The target is a carrier domain-containing protein from Caulobacteraceae, possibly a single domain of it: MIAEQRRAACDPRIDGIVQGLLAKRGRPAVTDLDQDLNEAGLTSVDMVNLMLAVEGEFDIEIPAALMKPEHFRTLRAIEALVAKVTAA

The starting binder is a nanobody (VHH) of 121 residues: QVQLVETGGGSVQAGDSLTLSCAASERSSILIIIGWYRQVPGKEREPVAALEVFGGRANYADSVEGRFTISRDNAKNTMYLRMSSLKPEDTAVYYCAALTLGRSRTFEYYWGQGTQVTVSS

Here is the predicted structure of the unmutated complex.
């Protein structure tokens, strides 16, 4: 069940960035796409580093108007943001 | 560049309330952490309150917890420090500060020029 959910749930690049930040904080991995990443242990500095890592990994520039908490609160939100910026 | 401008300082009596405001002049920078510090002459600035923008978590110095509240109005790019039950020991110059991400993707710290709060017994 856990293994199937992880394989179906998230782009491996986004997952890797988020789990790496959580691991640096000594926090357990997040498998639920809708879990709040601040509640999981990421700080606002971590969230900005997450944004920058996503920009580097996908070779995109996230517009400042989209650098809002709502777009980075969960794994699902981050995937949606990347899809939106990449399609533009 | 971000400029932070504090307002709302003044002289009050012990037990009174006062609200400080901090307006940021630049909109293209991403605010990450915003906070208030205070300084009594001859001492180092000390943290009073901080707000993490991406989660809304607030932290307070022990000496002000339960009496002070930090908040932010996203639409006006303004943060506030609501101070209640003021004591003479709260007399200081209050500075707002922000950690930002600039357009060049660098972390930058900015400080306001300070506003005096004086609490008489």
């Amino acid at each position: 069940m856990i293994a199937e959910q992880r394989r179906a749930a998230c782009d491996p690049r986004i997952d890797g960035i988020v789990q790496g930040l959580l691991a640096k904080r000594g926090r357990p991995a997040v498998t639920d796409l809708d879990q709040d990443l601040n509640e999981a242990g990421l700080t606002s500095v971590d969230m900005v580093n997450l944004m920058l890592a996503v920009e580097g990994e996908f070779d995109i520039e996230i517009p400042a108007a989209l650098m809002k908490p709502e777009h980075f609160r969960t794994l699902r939100a981050i995937e949606a943001l990347v899809a939106k910026v990449t399609a533009a | 560049q971000v400029q932070l401008v504090e307002t709302g300082g003044g002289s009050v009596q012990a037990g009174d309330s006062l609200t400080l405001s901090c307006a940021a002049s630049e909109r293209s920078s991403i605010l990450i952490i915003i906070g208030w510090y205070r300084q009594v002459p001859g001492k180092e600035r000390e943290p009073v309150a901080a707000l993490e923008v991406f989660g809304g978590r607030a932290n307070y110095a022990d000496s002000v917890e339960g009496r002070f509240t930090i908040s932010r109005d996203n639409a006006k790019n303004t943060m506030y420090l609501r101070m209640s039950s003021l004591k003479p020991e709260d007399t200081a110059v209050y500075y707002c500060a922000a950690l930002t991400l600039g357009r060049s993707r660098t972390f930058e710290y900015y400080w306001g020029q300070g506003t005096q709060v004086t609490v008489s017994s």

The site is a largely helical surface on which target Val45, Met47, Val48, Met51, Leu52, Met67 and Pro69 form a hydrophobic patch, accompanied by the polar Asn38, Ser44 and Glu55. The binder meets it with all three complementarity-determining regions (CDRs): Ile30 and Ile32 in CDR1, Glu52, Val53 and Phe54 in CDR2, and Leu101, Arg105 and Phe107 in CDR3. Numbering is sequential along each chain and follows no antibody scheme.

All structures and binding effects described here are predicted, and none is measured. Each mutant of the binder is compared with its parent sequence, the best design up to that point.

For the Gly55Gln + Arg57Lys + Arg105Lys mutant, predicted affinity falls sharply relative to the starting sequence. Gln55 gains packing against target Asn38 and hydrogen bonds to target Leu42 and Ser44, while position 57 loses a marginal contact. Lys105 keeps the salt bridge to target Glu55 but lacks the arginine's contact with target Met67 and its hydrogen bond to the backbone of target Ile62. These losses may outweigh the gains in CDR2.

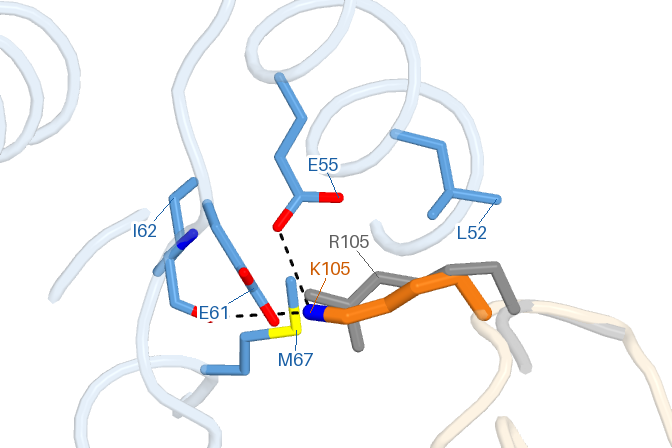
Arg105Lys is shown near target Leu52, Glu55, Ile62 and Met67, with the old side chain gray, the new one orange and target residues blue. In every panel, a dashed line is a polar contact in that particular model; some don't hold up in repeat predictions, and the text doesn't count them.

The Ile30Pro + Val53Leu + Phe54Val form is expected to grip the target far less tightly, and it has no reliable bound orientation. In the parent sequence, Ile30 rests on target Ala64 and Met67, the Val53 backbone bonds to target Ser44, and Phe54 covers target Met47, Met51 and Pro69. Valine is probably too short to replace that ring, and proline may distort CDR1.

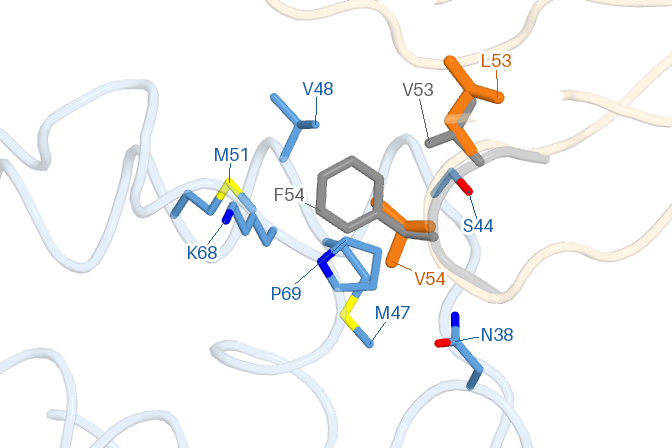
Phe54Val and Val53Leu are overlaid on the parent pose near target Ser44, Met47, Met51 and Pro69.

With the parent sequence as the baseline, Ser28Leu + Phe54Ile + Arg105Ala greatly lowers computed affinity. Its placement is uncertain, so only the old contacts offer clues. Ser28 merely grazes target Ala64, whereas the other mutations remove an aromatic ring from the hydrophobic patch and the charge that pairs with target Glu55.

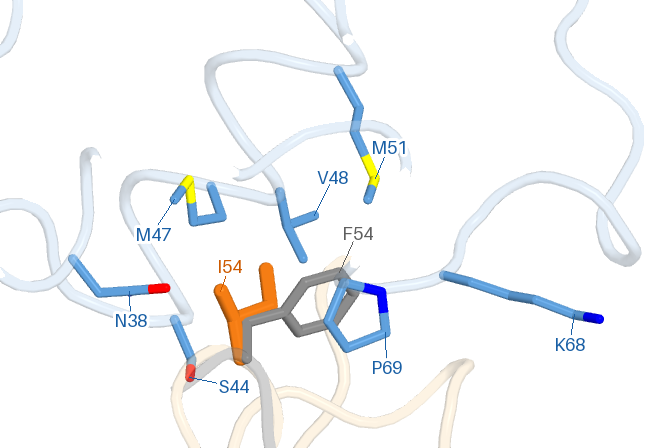
Phe54Ile is overlaid on the parent pose near target Met47, Val48, Met51 and Pro69.

According to the prediction, the Glu52Gln + Leu101Met + Phe107Leu mutant binds much worse than the parent sequence. Gln52 retains the hydrogen bond to the backbone of target Ser44 but no longer packs there, and Leu107 scarcely reaches target Val48, which the phenylalanine covers. Met101 keeps the leucine's partners and adds target Met67. These modest changes do not readily explain so large a loss.

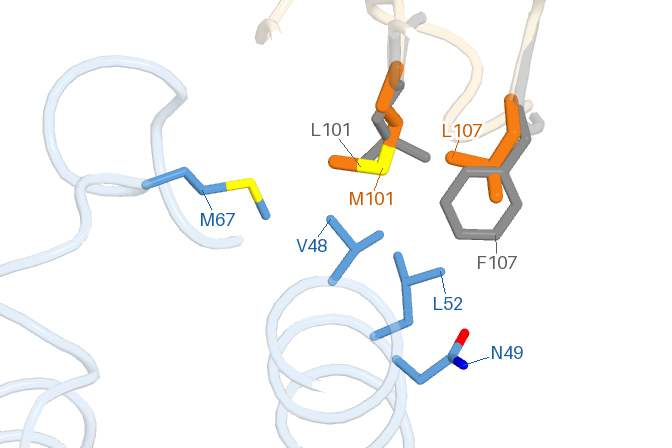
Leu101Met and Phe107Leu appear beside target Val48, Asn49, Leu52 and Met67.

The likely effect of Phe54Trp + Gly55Val + Phe107Ile is that binding gets stronger, and this mutant becomes the parent sequence. Trp54 gives up target Met51 and a backbone hydrogen bond to target Asn38, but its larger ring system extends to target Val48, Met67, Lys68 and Phe72. Val55 supplies a side chain that packs against target Asn38 and Thr43, while its backbone bonds to target Ser44. Ile107 loses the packing on target Val48 and only brushes target Asn49. Broader burial of CDR2 plausibly accounts for the gain, although no single mutation can be credited.

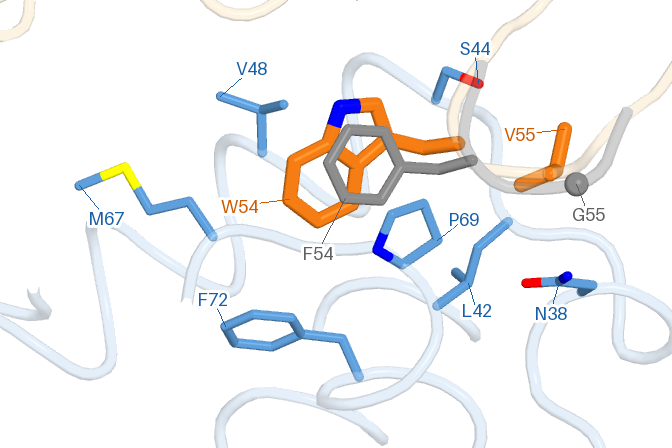
Phe54Trp and Gly55Val are shown with target Asn38, Ser44, Val48, Met67, Pro69 and Phe72.

For the Val55Asp + Leu101Thr mutant, modelled affinity drops steeply, and no dependable complex emerges. Aspartate puts a charge where valine lies against target Asn38 and Thr43, and threonine offers less nonpolar surface than leucine to target Val48 and Leu52. Either could be costly, since polar groups must shed water to be buried.

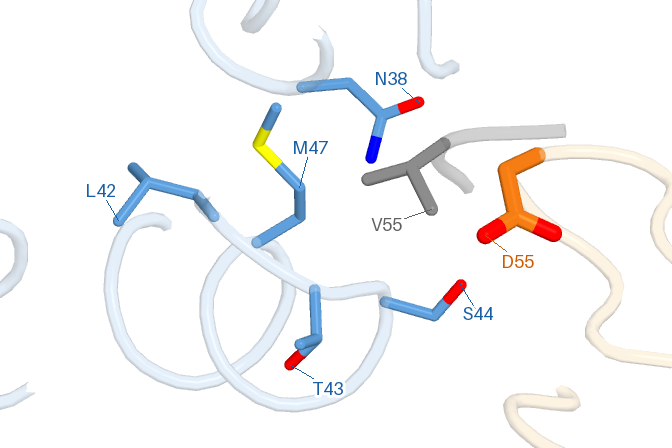
Val55Asp is drawn near target Asn38, Leu42, Thr43 and Ser44.

The Leu99Asn + Leu101Trp + Arg105Thr form is predicted to hold the target much more loosely, without a well-defined binding mode. Leu99 makes only slight contact with target Val45. Tryptophan may be too bulky for the leucine's place on target Val48 and Leu52, and threonine cannot form the salt bridge to target Glu55.

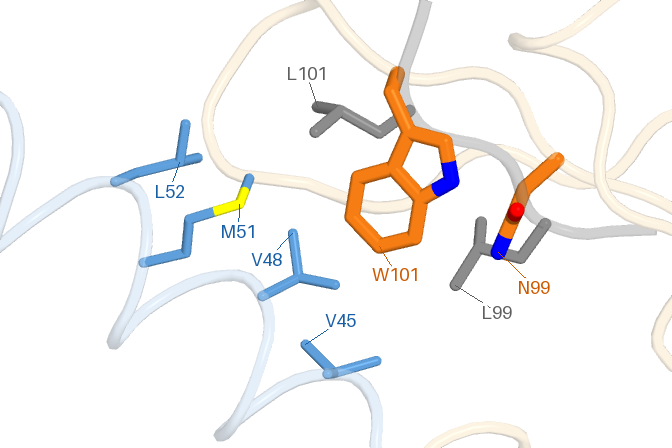
Leu101Trp and Leu99Asn are superimposed on the parent pose beside target Val45, Val48, Met51 and Leu52.

Against the parent sequence, Ile32Thr + Ile33Trp + Leu99Met strongly reduces predicted affinity and leaves the bound geometry unresolved. Ile32 sits on target Ser44, Val45 and Val48, a mostly nonpolar surface that probably suits threonine less well. Ile33 and Leu99 only skim target Val45, so their replacements might act through the binder's own structure.

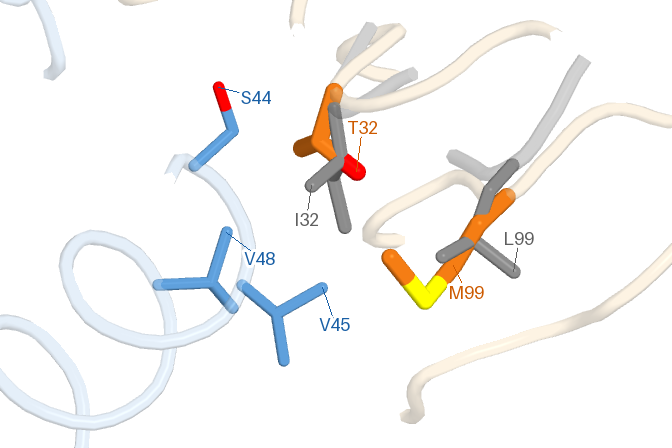
Ile32Thr and Leu99Met appear with target Ser44, Val45 and Val48.

In the prediction, the Ile30Met + Trp54Met + Val55Leu mutant binds far worse than the parent sequence. Of the tryptophan's partners, Met54 retains only target Pro69. Leu55 still packs against target Asn38, but neither position keeps its backbone hydrogen bond to target Ser44. Met30 hardly meets target Met67, on which Ile30 packs, and binder Arg57 loses a hydrogen bond to the backbone of target Asn38. A flexible chain appears to be a poor substitute for the broad, rigid indole.

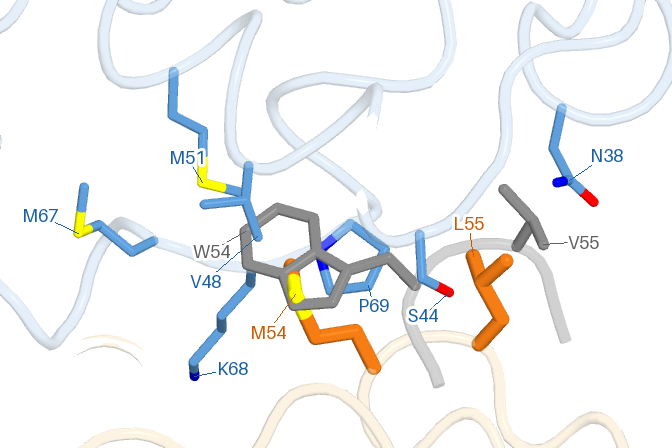
Trp54Met and Val55Leu are shown near target Asn38, Ser44, Met67 and Pro69.

The expected effect of Leu99Ile + Arg105Lys is much weaker binding. Position 99 loses its faint contact with target Val45, while Lys105 preserves the arginine's interactions with target Leu52 and Glu55 and adds target Met67. The contacts do not explain this result, but they show that a retained salt bridge is no guarantee of retained predicted affinity.

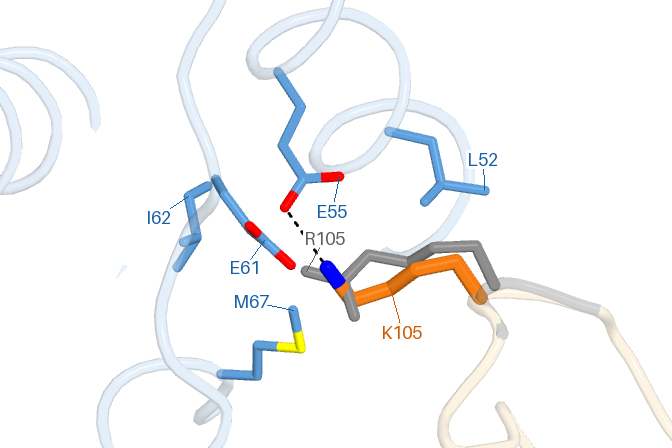
Arg105Lys is drawn with target Leu52, Glu55, Glu61, Ile62 and Met67.

For the Ile32Pro + Ile33Pro + Leu99Asn mutant, computed affinity falls far below that of the parent sequence, and the binder cannot be placed with confidence. The isoleucine that covers target Ser44, Val45 and Val48 is gone. Consecutive prolines also restrict the backbone and remove its hydrogen bond donors, which may deform the end of CDR1.

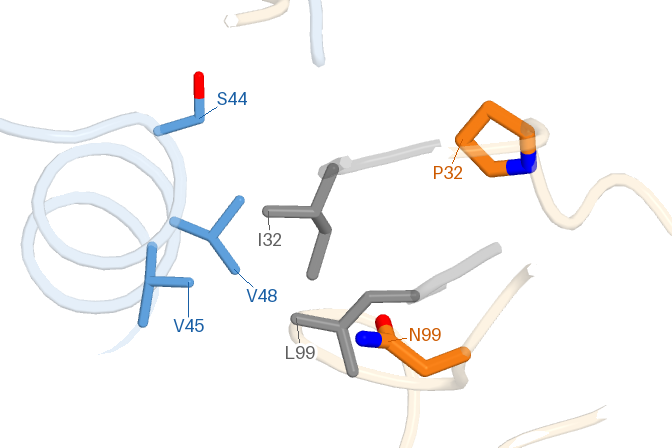
Ile32Pro and Leu99Asn are overlaid on the parent pose near target Ser44, Val45 and Val48.

The Leu101Ile + Arg105Asn + Ile107Leu form is modelled as gripping far less tightly, with no trustworthy orientation on the target. The exchanges at 101 and 107 preserve hydrophobicity but alter branching, which could matter where Leu101 meets target Val48 and Leu52. Asparagine is the greater chemical change, being short and lacking the charge that complements target Glu55.

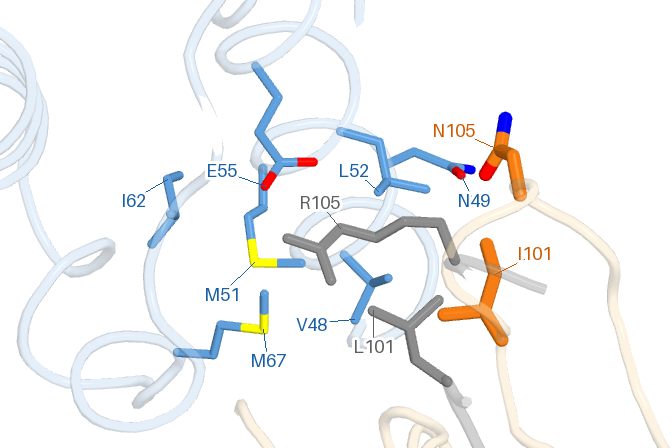
Arg105Asn and Leu101Ile are superimposed on the parent pose beside target Val48, Leu52, Glu55 and Ile62.

With the parent sequence as the baseline, Gly56Asp + Arg103Pro raises predicted affinity, and both mutations are carried forward. Neither position touches the target consistently before or after, so direct contacts offer no explanation. Replacing glycine and introducing proline both limit backbone freedom and might favor the bound loop shapes, although the more negative net charge could also contribute.

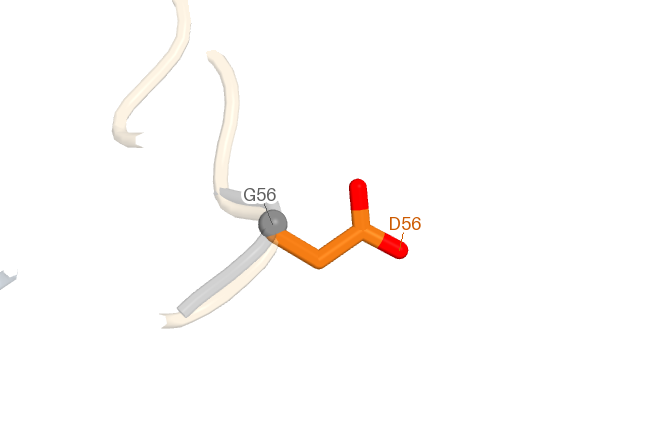
Gly56Asp is shown with no target residue close enough to be drawn.

According to the prediction, the Thr100Leu + Gly102Leu + Thr106Arg mutant binds better than the parent sequence, which it replaces. Again, neither the old nor the new residues make lasting contact with the target. They flank binder Leu101 and Arg105 and may help to position them. In this design Arg105 once more bonds to the backbone of target Ile62, though that cannot be traced to these mutations.

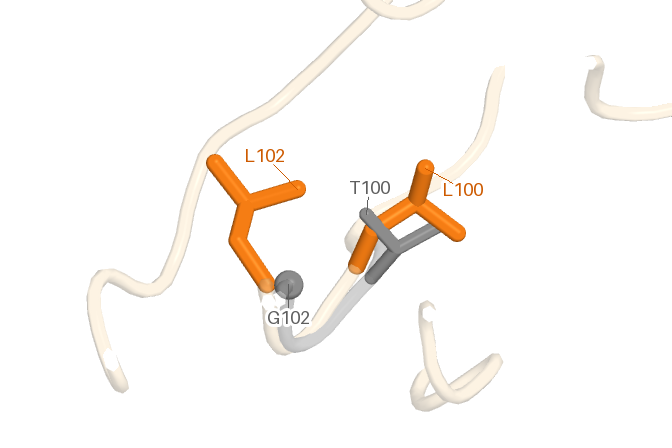
Thr100Leu and Gly102Leu appear without target residues, none being near enough to draw.

The likely effect of Ile30Thr + Arg105Trp + Ile107Thr is that binding gets much weaker, and the modelled complex is unreliable. Threonines reduce the nonpolar surface at position 30, which rests on target Met67, and at the more peripheral position 107. Tryptophan might still cover target Leu52, but it cannot reproduce the arginine's ion pair with target Glu55.

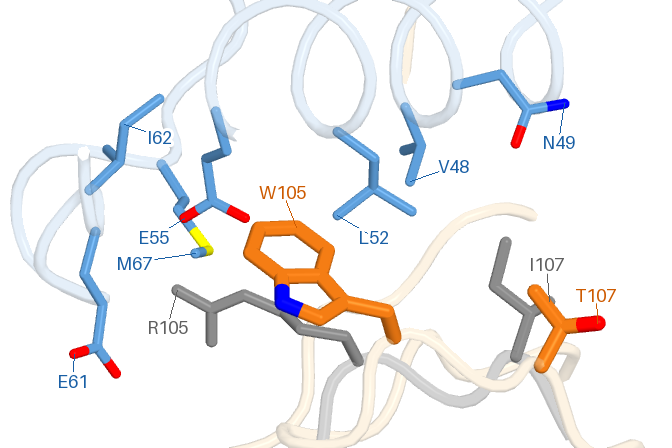
Arg105Trp and Ile107Thr are overlaid on the parent pose near target Val48, Asn49, Leu52 and Glu55.

For the Ile30Leu + Val53Ser mutant, predicted affinity falls relative to the parent sequence, though less severely than in the preceding losses. Leu30 only grazes target Met67, and Ser53 loses the valine's backbone hydrogen bond to target Ser44. Elsewhere, binder Trp54 loses the packing on target Met51 that it has in this parent, while binder Ile33 gains packing on target Val45 and binder Arg57 bonds to the backbone of target Asn38. The pattern suggests a small, unfavorable shift in how the loops are seated.

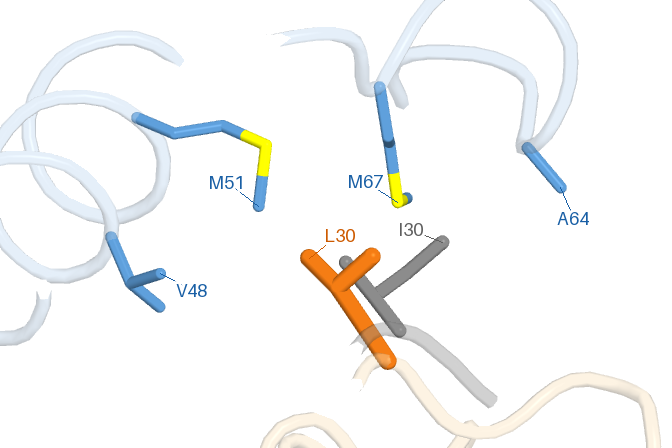
Ile30Leu is drawn beside target Val48, Met51, Ala64 and Met67.

The Ile32Met + Arg57Thr + Arg105Phe form is expected to hold the target far less tightly, and its position remains uncertain. Arg57 has only glancing contact with target Asn38 and Leu42. Methionine may fit target Val45 and Val48 less snugly than isoleucine, and a phenyl ring can supply neither the salt bridge to target Glu55 nor the hydrogen bond to target Ile62.

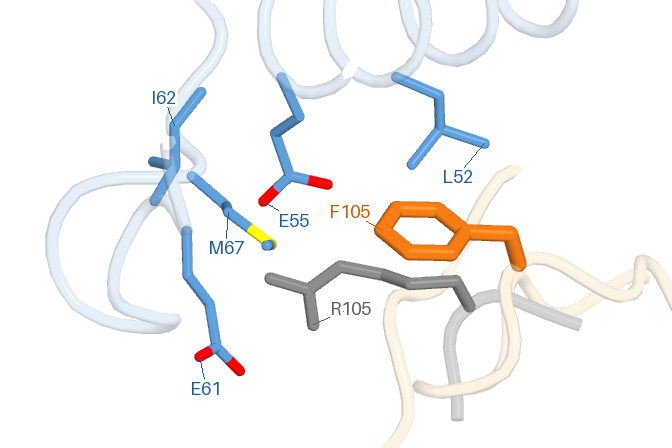
Arg105Phe is superimposed on the parent pose near target Leu52, Glu55, Ile62 and Met67.

The best design overall carries Phe54Trp + Gly55Val + Gly56Asp + Thr100Leu + Gly102Leu + Arg103Pro + Thr106Arg + Phe107Ile. It is predicted to bind far better than the starting nanobody, and its interface is modelled with confidence.

Its sequence is: QVQLVETGGGSVQAGDSLTLSCAASERSSILIIIGWYRQVPGKEREPVAALEVWVDRANYADSVEGRFTISRDNAKNTMYLRMSSLKPEDTAVYYCAALLLLPSRRIEYYWGQGTQVTVSS

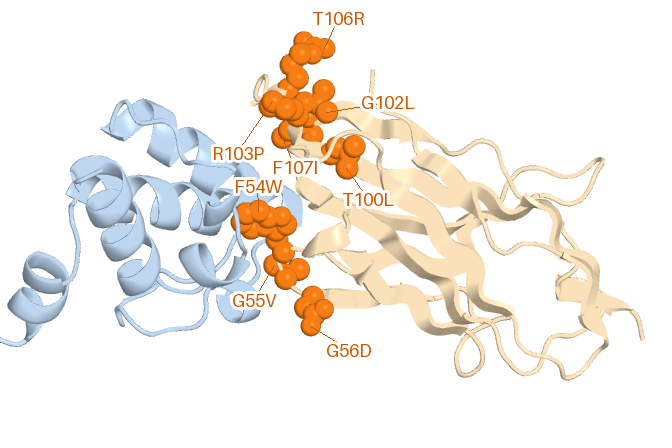
The whole final complex is shown with the target pale blue, the binder pale orange and the side chains that differ from the start as orange spheres.

Because every mutant combines several mutations, the preferences of individual positions remain inferences. The predictions favor a large aromatic residue at binder position 54, where tryptophan spreads across target Met47, Val48, Met51, Met67, Pro69 and Phe72, together with a compact nonpolar residue at 55 against target Asn38 and Thr43. Binder residues 52 to 55 all form hydrogen bonds with target Ser44, mostly through their backbone, so the shape of CDR2 appears worth preserving. Aliphatic side chains complete the hydrophobic contact, with binder Ile30 on target Met67, Ile32 on target Val45 and Val48, and Leu101 on target Val48 and Leu52. At binder position 105 the predictions favor arginine, which packs against target Leu52, pairs with target Glu55 and bonds to the backbone of target Ile62.

The predictions disfavor mutants with a nonaromatic residue at binder position 54, with proline or polar residues at the hydrophobic contacts, or with any tested replacement of Ile30, Ile32, Leu101 or Arg105, including conservative ones. Beyond fuller packing by CDR2, they favor leaving these contact residues intact and varying the neighboring loop positions that do not touch the target.